Nanobody variants against an archaeal L-2-amino-thiazoline-4-carboxylic acid hydrolase

A helix methionine, flanked by charged residues, marks the site this nanobody faces on its target, an archaeal L-2-amino-thiazoline-4-carboxylic acid hydrolase. All structures and outcomes here come from computation, not from experiment.

Target sequence: MTDLTDGERAEYFRRSYTAVDGLWFMKVEEMRGFEEALEADRRVWSVLPKIQARTLRTMLKADEGIEGLARCISAKHSAEGFDFEAEMDEDGRLLRLIISKCPWHELLVRSGREPLSERVGTTICNAEYAAWAAEFEGGDLKISFSLKSQICKGDQVCTFCFEESEAPRDP

Starting nanobody: EVQLVESGGGLVQPGGSLTLSCAASGFTISSYDMAWYRQAPGKKRELVAFIHENGSTYYMDSVKGRFTISRDNAKNSVYLQMNSLRAEDTAVYYCAALDLADFKASWGQGTLVTVSS

Predicted starting complex, target first:
């Protein structure tokens, strides 16, 4: 019996995580068709960010607001193998994620399903990142999400913007 | 070694019909999802039709009702029946096999379909 190193365990679970999601999509598509599979996947990704964000907020001791969101969502993307940069404006009220390598898009390309990428990417990313923003709202603090560009639509990078809708209050 | 060989392409008039065949060797298609793609000159490759291992199918909107993908696991082959052909269907057509164990597509070399009056 051979024990895996921590790095090997991390890679095992990262690959399994991606495979389970992809297989669920493909098998629902096989059983019910593409539109039903996409809707089921949208519903999963409307909820999963709540689990991921709460886990990372505990691990990183992160608070609500854009700063906490930036820390947690950066850790999520790093753990999942994205190439990305996170930028904050001078006021600390706008976070831009600029993604140059998306493992989900690469999977669609490798599997020959890239022609579906606009439908899948637009649907899933809107649900996922809106849910991420919501997990860092609190009190009067609101965070909106918008897509400015997407690899899945043929752009060179994905640009995801998160913006606080109220001015920070002095503690 | 996984090999896919397409055949049945050719020149056909608008409104005509053509059947493409894809013979697989080096693996058994029964546990694979299979597809037909096409690439017109100067265009990106696009998915035409997809058939899952259980026989359920998916088609791009522009070919729905005109094209039919089918599989014959006993002959280790996949087919694309193309009816009511249009000039816009002119392309090289590729057979593909998707290995769900690694989400990797394997490709044939393609067969040319030309729709011209």
């Amino acid at each position: 019996m051979t024990d895996l190193t921590d790095g090997e365990r991390a890679e095992y679970f990262r690959r399994s995580y991606t495979a389970v999601d992809g297989l669920w999509f493909m098998k629902v598509e096989e059983m019910r068709g593409f539109e039903e599979a996409l809707e089921a996947d949208r519903r999963v990704w409307s909820v999963l960010p709540k689990i991921q964000a709460r886990t990372l907020r505990t691990m990183l001791k992160a608070d609500e607001g854009i700063e906490g969101l930036a820390r947690c969502i950066s850790a999520k993307h790093s753990a999942e193998g994205f190439d990305f940069e996170a930028e904050m404006d001078e006021d600390g009220r706008l976070l831009r994620l600029i993604i140059s390598k998306c493992p989900w898009h690469e999977l669609l390309v490798r599997s020959g399903r890239e022609p579906l990428s606009e439908r899948v990417g637009t649907t899933i990313c809107n649900a996922e990142y809106a849910a991420w923003a919501a997990e860092f709202e609190g009190g009067d603090l609101k965070i909106s999400f918008s897509l400015k560009s997407q690899i899945c639509k043929g752009d060179q990078v994905c640009t995801f913007c998160f913006e606080e809708s109220e001015a920070p209050r002095d503690p | 070694e996984v090999q896919l060989v397409e055949s049945g392409g050719g020149l056909v008039q608008p409104g005509g019909s053509l059947t493409l065949s894809c013979a697989a060797s080096g693996f058994t298609i029964s546990s694979y999802d299979m597809a037909w793609y096409r690439q017109a000159p100067g265009k990106k490759r696009e998915l035409v039709a997809f058939i899952h291992e259980n026989g359920s199918t998916y088609y791009m909107d522009s070919v729905k009702g005109r094209f039919t993908i089918s599989r014959d696991n006993a002959k280790n082959s996949v087919y694309l029946q193309m009816n009511s052909l249009r000039a816009e269907d002119t392309a090289v057509y590729y057979c593909a096999a998707l290995d769900l164990a690694d989400f990797k597509a394997s490709w044939g070399q393609g067969t040319l379909v030309t729709v011209s009056s």

Numbering is sequential along each chain, not by an antibody scheme. The methionine is target M26. The binder's CDR2 loop meets the neighbouring K27, E29 and E30, while CDR3 covers a nonpolar patch around target L23 and L107 and runs along R110 and S111. Each round alters the reference, the best design so far. Changes are always in the binder.

Round 1. H52N replaces a CDR2 histidine that rests against target E29 and E30. The variant is predicted to bind more weakly than the start. It has no reliable pose, so the reason is a guess: asparagine may cover less of the helix than the ring does.

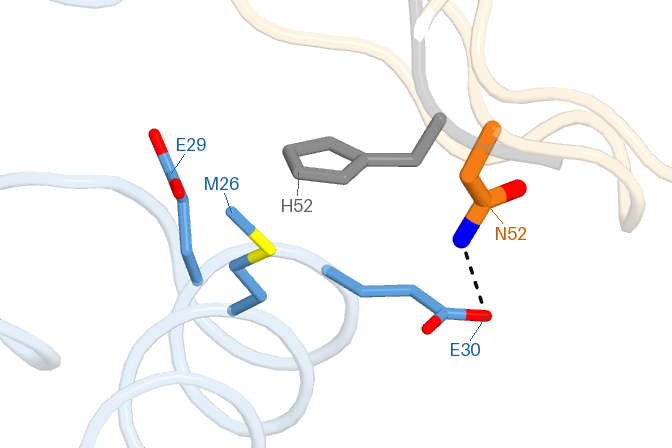
H52N with target M26, E29 and E30, the old side chain in gray, the new one in orange and the target residues in blue. Here and below, any dashes link polar atoms that lie close in one sampled model; the text counts only contacts that most of the models share.

Round 2. F103Q+A105N alters CDR3. F103 contacts target A19, G22, L23 and L107 and shares a backbone hydrogen bond with S111; A105 bonds similarly to R110 and touches S111. Predicted binding is weaker. The model cannot place the variant with confidence. A polar amide plausibly suits the nonpolar patch poorly, but either change could be responsible.

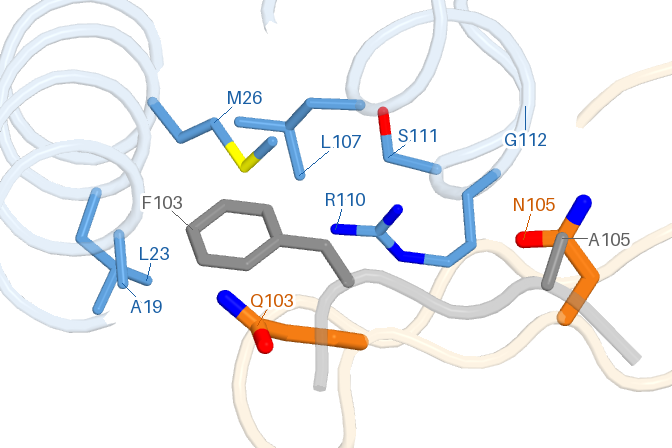
F103Q+A105N with target A19, L23, L107, R110 and S111.

Round 3. F103Y adds a hydroxyl to the ring lying against target A19, G22, L23 and L107. This is inferior by the score, and the pose is uncertain. The hydroxyl may lack room or a hydrogen-bond partner in these nonpolar surroundings.

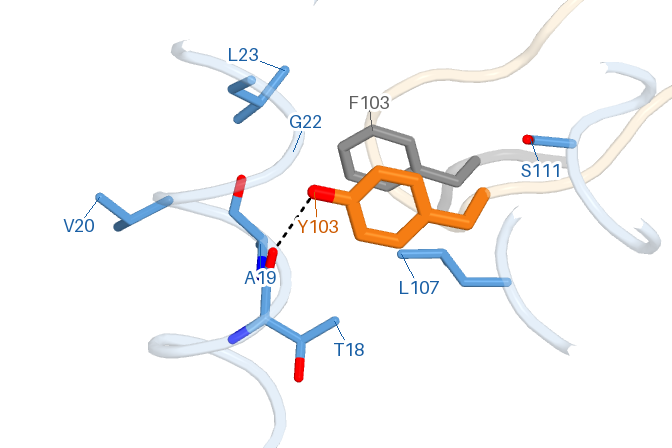
F103Y among target A19, G22, L23 and L107.

Round 4. Y58W enlarges a CDR2 aromatic that leans on target F34 and L116. By the model, the variant is less likely to bind. No dependable contacts emerge, though the indole may be too bulky here.

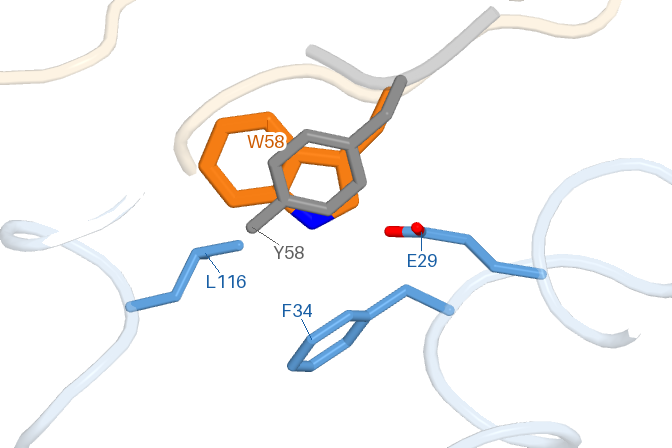
Y58W near target E29, F34 and L116.

Round 5. E53Q neutralizes a CDR2 glutamate that forms a salt bridge with target K27 but also lies near the negative E30. The variant is predicted to bind better and becomes the reference. The salt bridge is gone, the backbone of Q53 hydrogen-bonds to target E30, and binder H52 gains a hydrogen bond to target E29. Relief of repulsion apparently outweighs the lost ion pair.

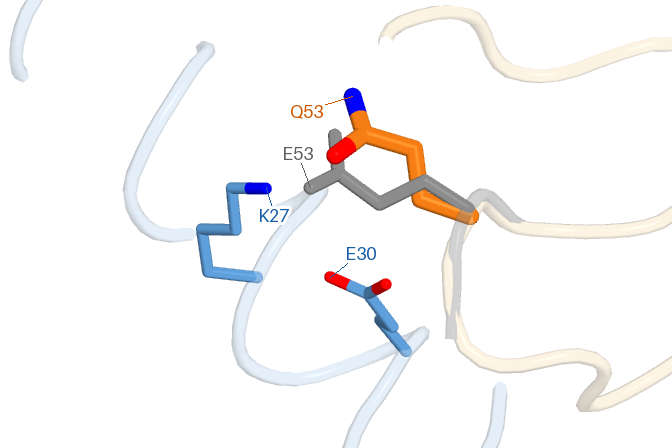
E53Q beside target K27 and E30.

Round 6. N54Y+L100V spans two loops. N54 lies against target E30 and hydrogen-bonds with it, while L100 touches M26. Predicted binding is much weaker, and no trustworthy pose results. Tyrosine may disrupt the close polar fit at E30, or valine may fall short of the methionine; the pair does not separate these possibilities.

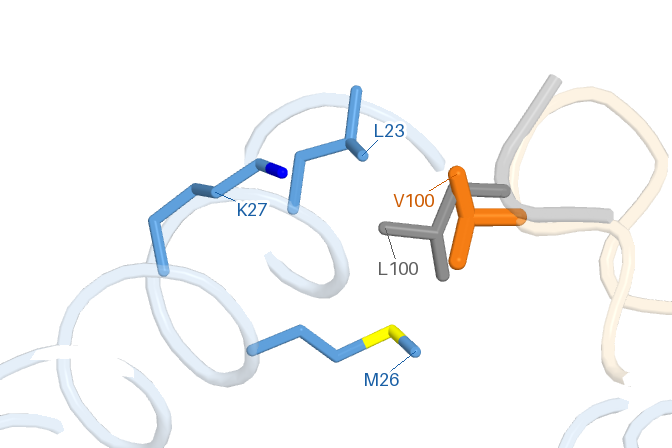
L100V with target L23, M26 and K27.

Round 7. D33F replaces a CDR1 aspartate that sits near the like charge of target E30. The result is superior by the score, so F33 joins Q53 in the reference. The new ring contacts target M26, as binder H52 and L98 now do, while binder F50 shifts from M26 to E29. Removing another acid near E30 and covering the methionine may both contribute.

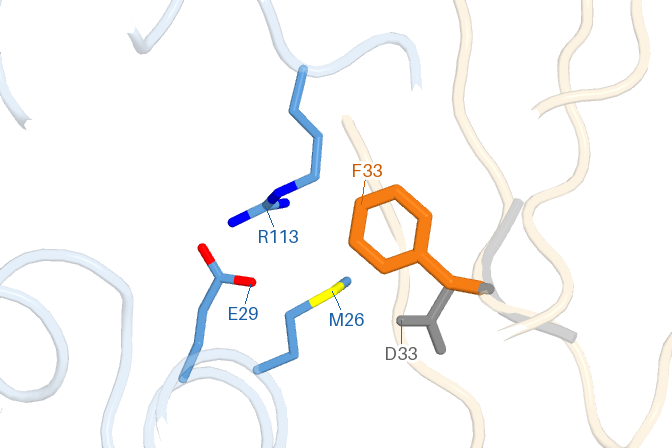
D33F facing target M26, E29 and R113.

Round 8. F33V+Y58G trims two aromatics, F33 on target M26 and Y58 on target F34. This variant is predicted to bind more tightly, and both changes are carried forward. V33 only grazes M26, and G58 makes no lasting contact. Binder L98 and F103 lose contact with M26, while framework L47 picks up target L116. Less bulk might let the binder settle better, but the contacts do not clearly explain the gain, and neither change can be credited alone.

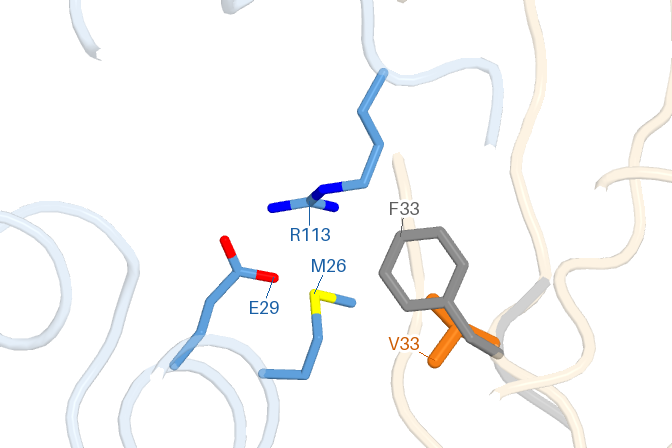
F33V with target M26, E29 and R113.

Round 9. F103I puts a branched aliphatic side chain in place of the ring that spans target A19, G22, L23 and L107. The model makes this variant far less likely to bind. I103 reaches only L107, the backbone bond to target S111 disappears, and binder K104 loses contact with target R110. Hydrophobicity alone seems insufficient: the patch probably needs the length and flat shape of phenylalanine.

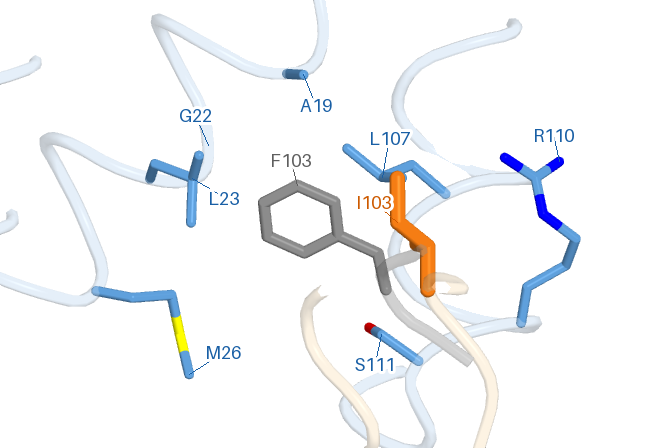
F103I among target A19, G22, L23, L107, R110 and S111.

Round 10. L100Y changes the CDR3 leucine that now rests on target L23 and M26. It is predicted to bind far worse than the reference. Tyrosine touches the same residues, so the contacts leave the loss unexplained. A rigid ring with a polar tip may fit them less comfortably.

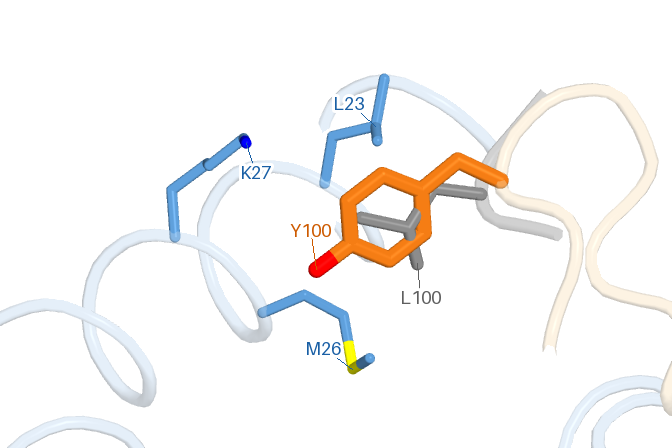
L100Y beside target L23, M26 and K27.

Round 11. Q53Y+K104Y introduces two tyrosines. In the reference, Q53 only brushes target K27 and E30, and K104 lies along R110. By the score the pair is greatly inferior, and its placement is unresolved. Either ring could crowd a spot that accommodates a flexible side chain.

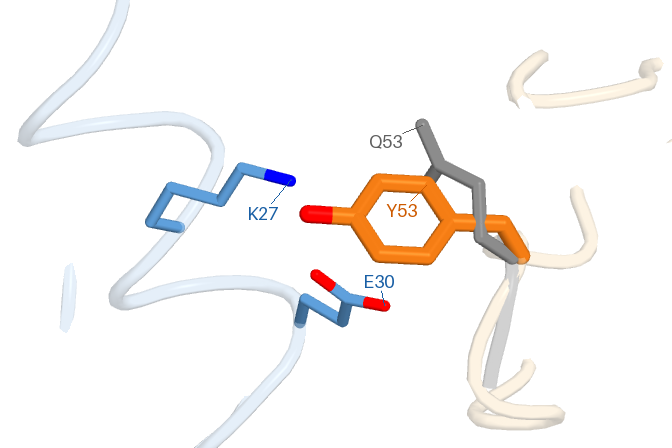
Q53Y, laid onto the reference's pose, with target K27 and E30.

Round 12. L100W brings an indole to the leucine's position against target L23 and M26. The variant is predicted to bind much more weakly. No convincing pose is found, but together with L100Y this suggests that large aromatics do not fit here.

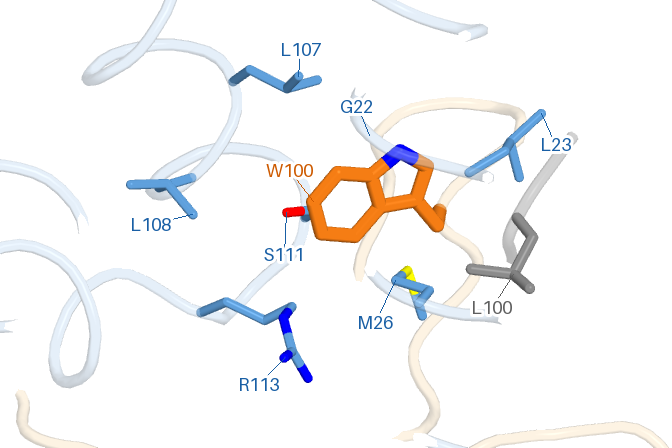
L100W with target G22, L23, M26, L107 and S111.

Round 13. D102S+A105G shortens two CDR3 residues whose backbones hydrogen-bond to target R110; A105 also touches S111. Predicted binding is far weaker, with no well-defined complex. Backbone bonds depend on loop shape, which a flexible glycine or the loss of the aspartate could disturb.

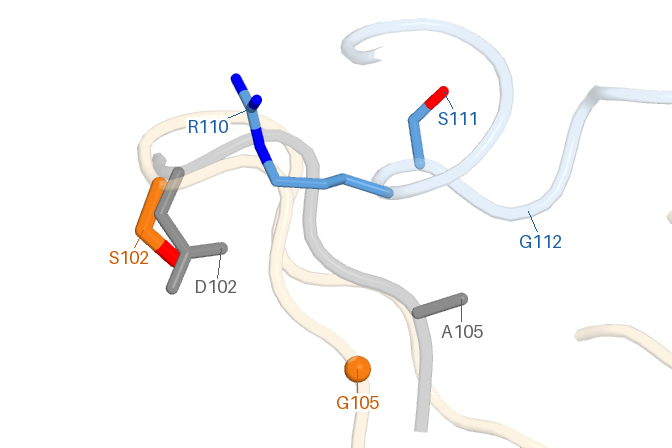
D102S+A105G along target R110, S111 and G112.

Round 14. V33L lengthens the valine that skims target M26. This variant is predicted to bind worse. Leucine makes only glancing contact with target M26, E29 and R113, so it seems to add bulk without gaining a snug fit.

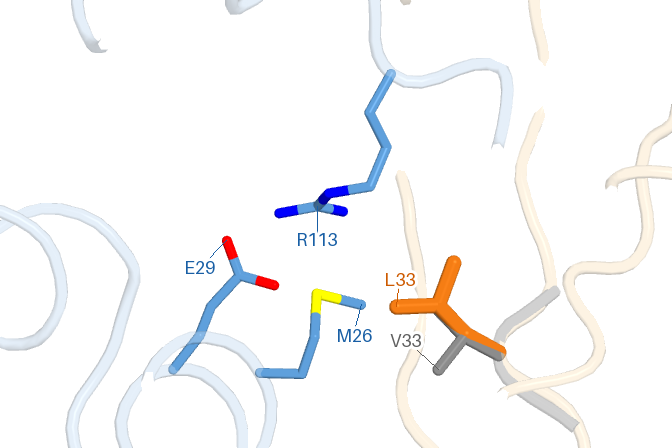
V33L near target M26, E29 and R113.

Round 15. H52Y+N54Y alters CDR2, where H52 contacts target M26, E29 and E30 and hydrogen-bonds to E29, and N54 bonds with E30. The pair is inferior by the score. Y52 keeps a bond to E29 and adds one to the backbone of M26. Binder L98 and F103 regain M26 and binder S56 leans on E30, but Y54 hardly reaches that glutamate. Losing the N54 hydrogen bonds may outweigh these gains, although N54Y is never tested alone.

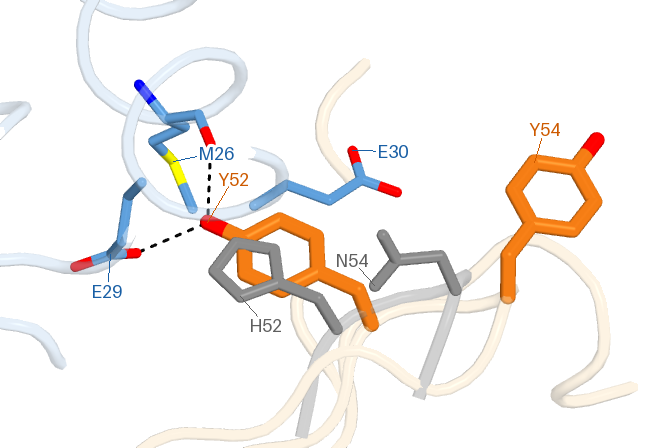
H52Y+N54Y with target M26, E29 and E30.

The best design overall is the reference from round 8, which differs from the start by D33V+E53Q+Y58G. It is predicted to bind far better than the start, and its interface is modelled with moderate confidence.

Final nanobody: EVQLVESGGGLVQPGGSLTLSCAASGFTISSYVMAWYRQAPGKKRELVAFIHQNGSTGYMDSVKGRFTISRDNAKNSVYLQMNSLRAEDTAVYYCAALDLADFKASWGQGTLVTVSS

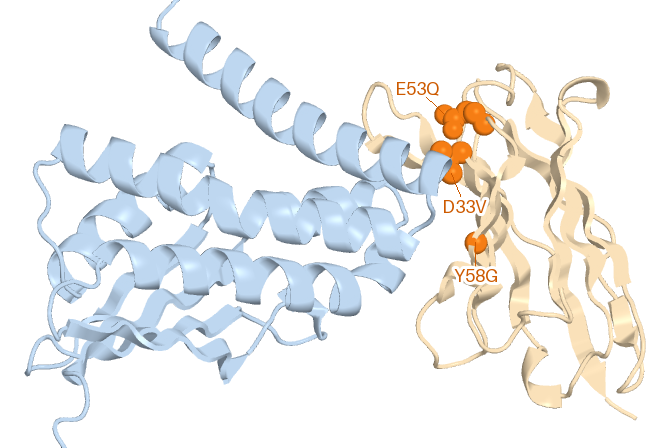
The whole final complex, with the target in pale blue, the binder in pale orange and the side chains that differ from the start as orange spheres.

Against this target, the predictions favor a CDR3 with closely fitted nonpolar side chains: phenylalanine at 103 for target A19, G22, L23 and L107, and leucine at 100 for L23 and M26. They also favor keeping binder D102 through A105, whose backbone bonds to target R110 and S111. Framework Y37, L47 and W107 cover target G112, P115 and L116, though these binder positions go untested.

Opposite target E29 and E30, the predictions favor compact hydrogen-bonding residues, H52 and N54, with neutral glutamine at 53 and valine at 33 alongside glycine at 58. They argue against acids near target E30, large aromatics at binder position 100, tryptophan at 58, and polar or branched replacements for binder F103.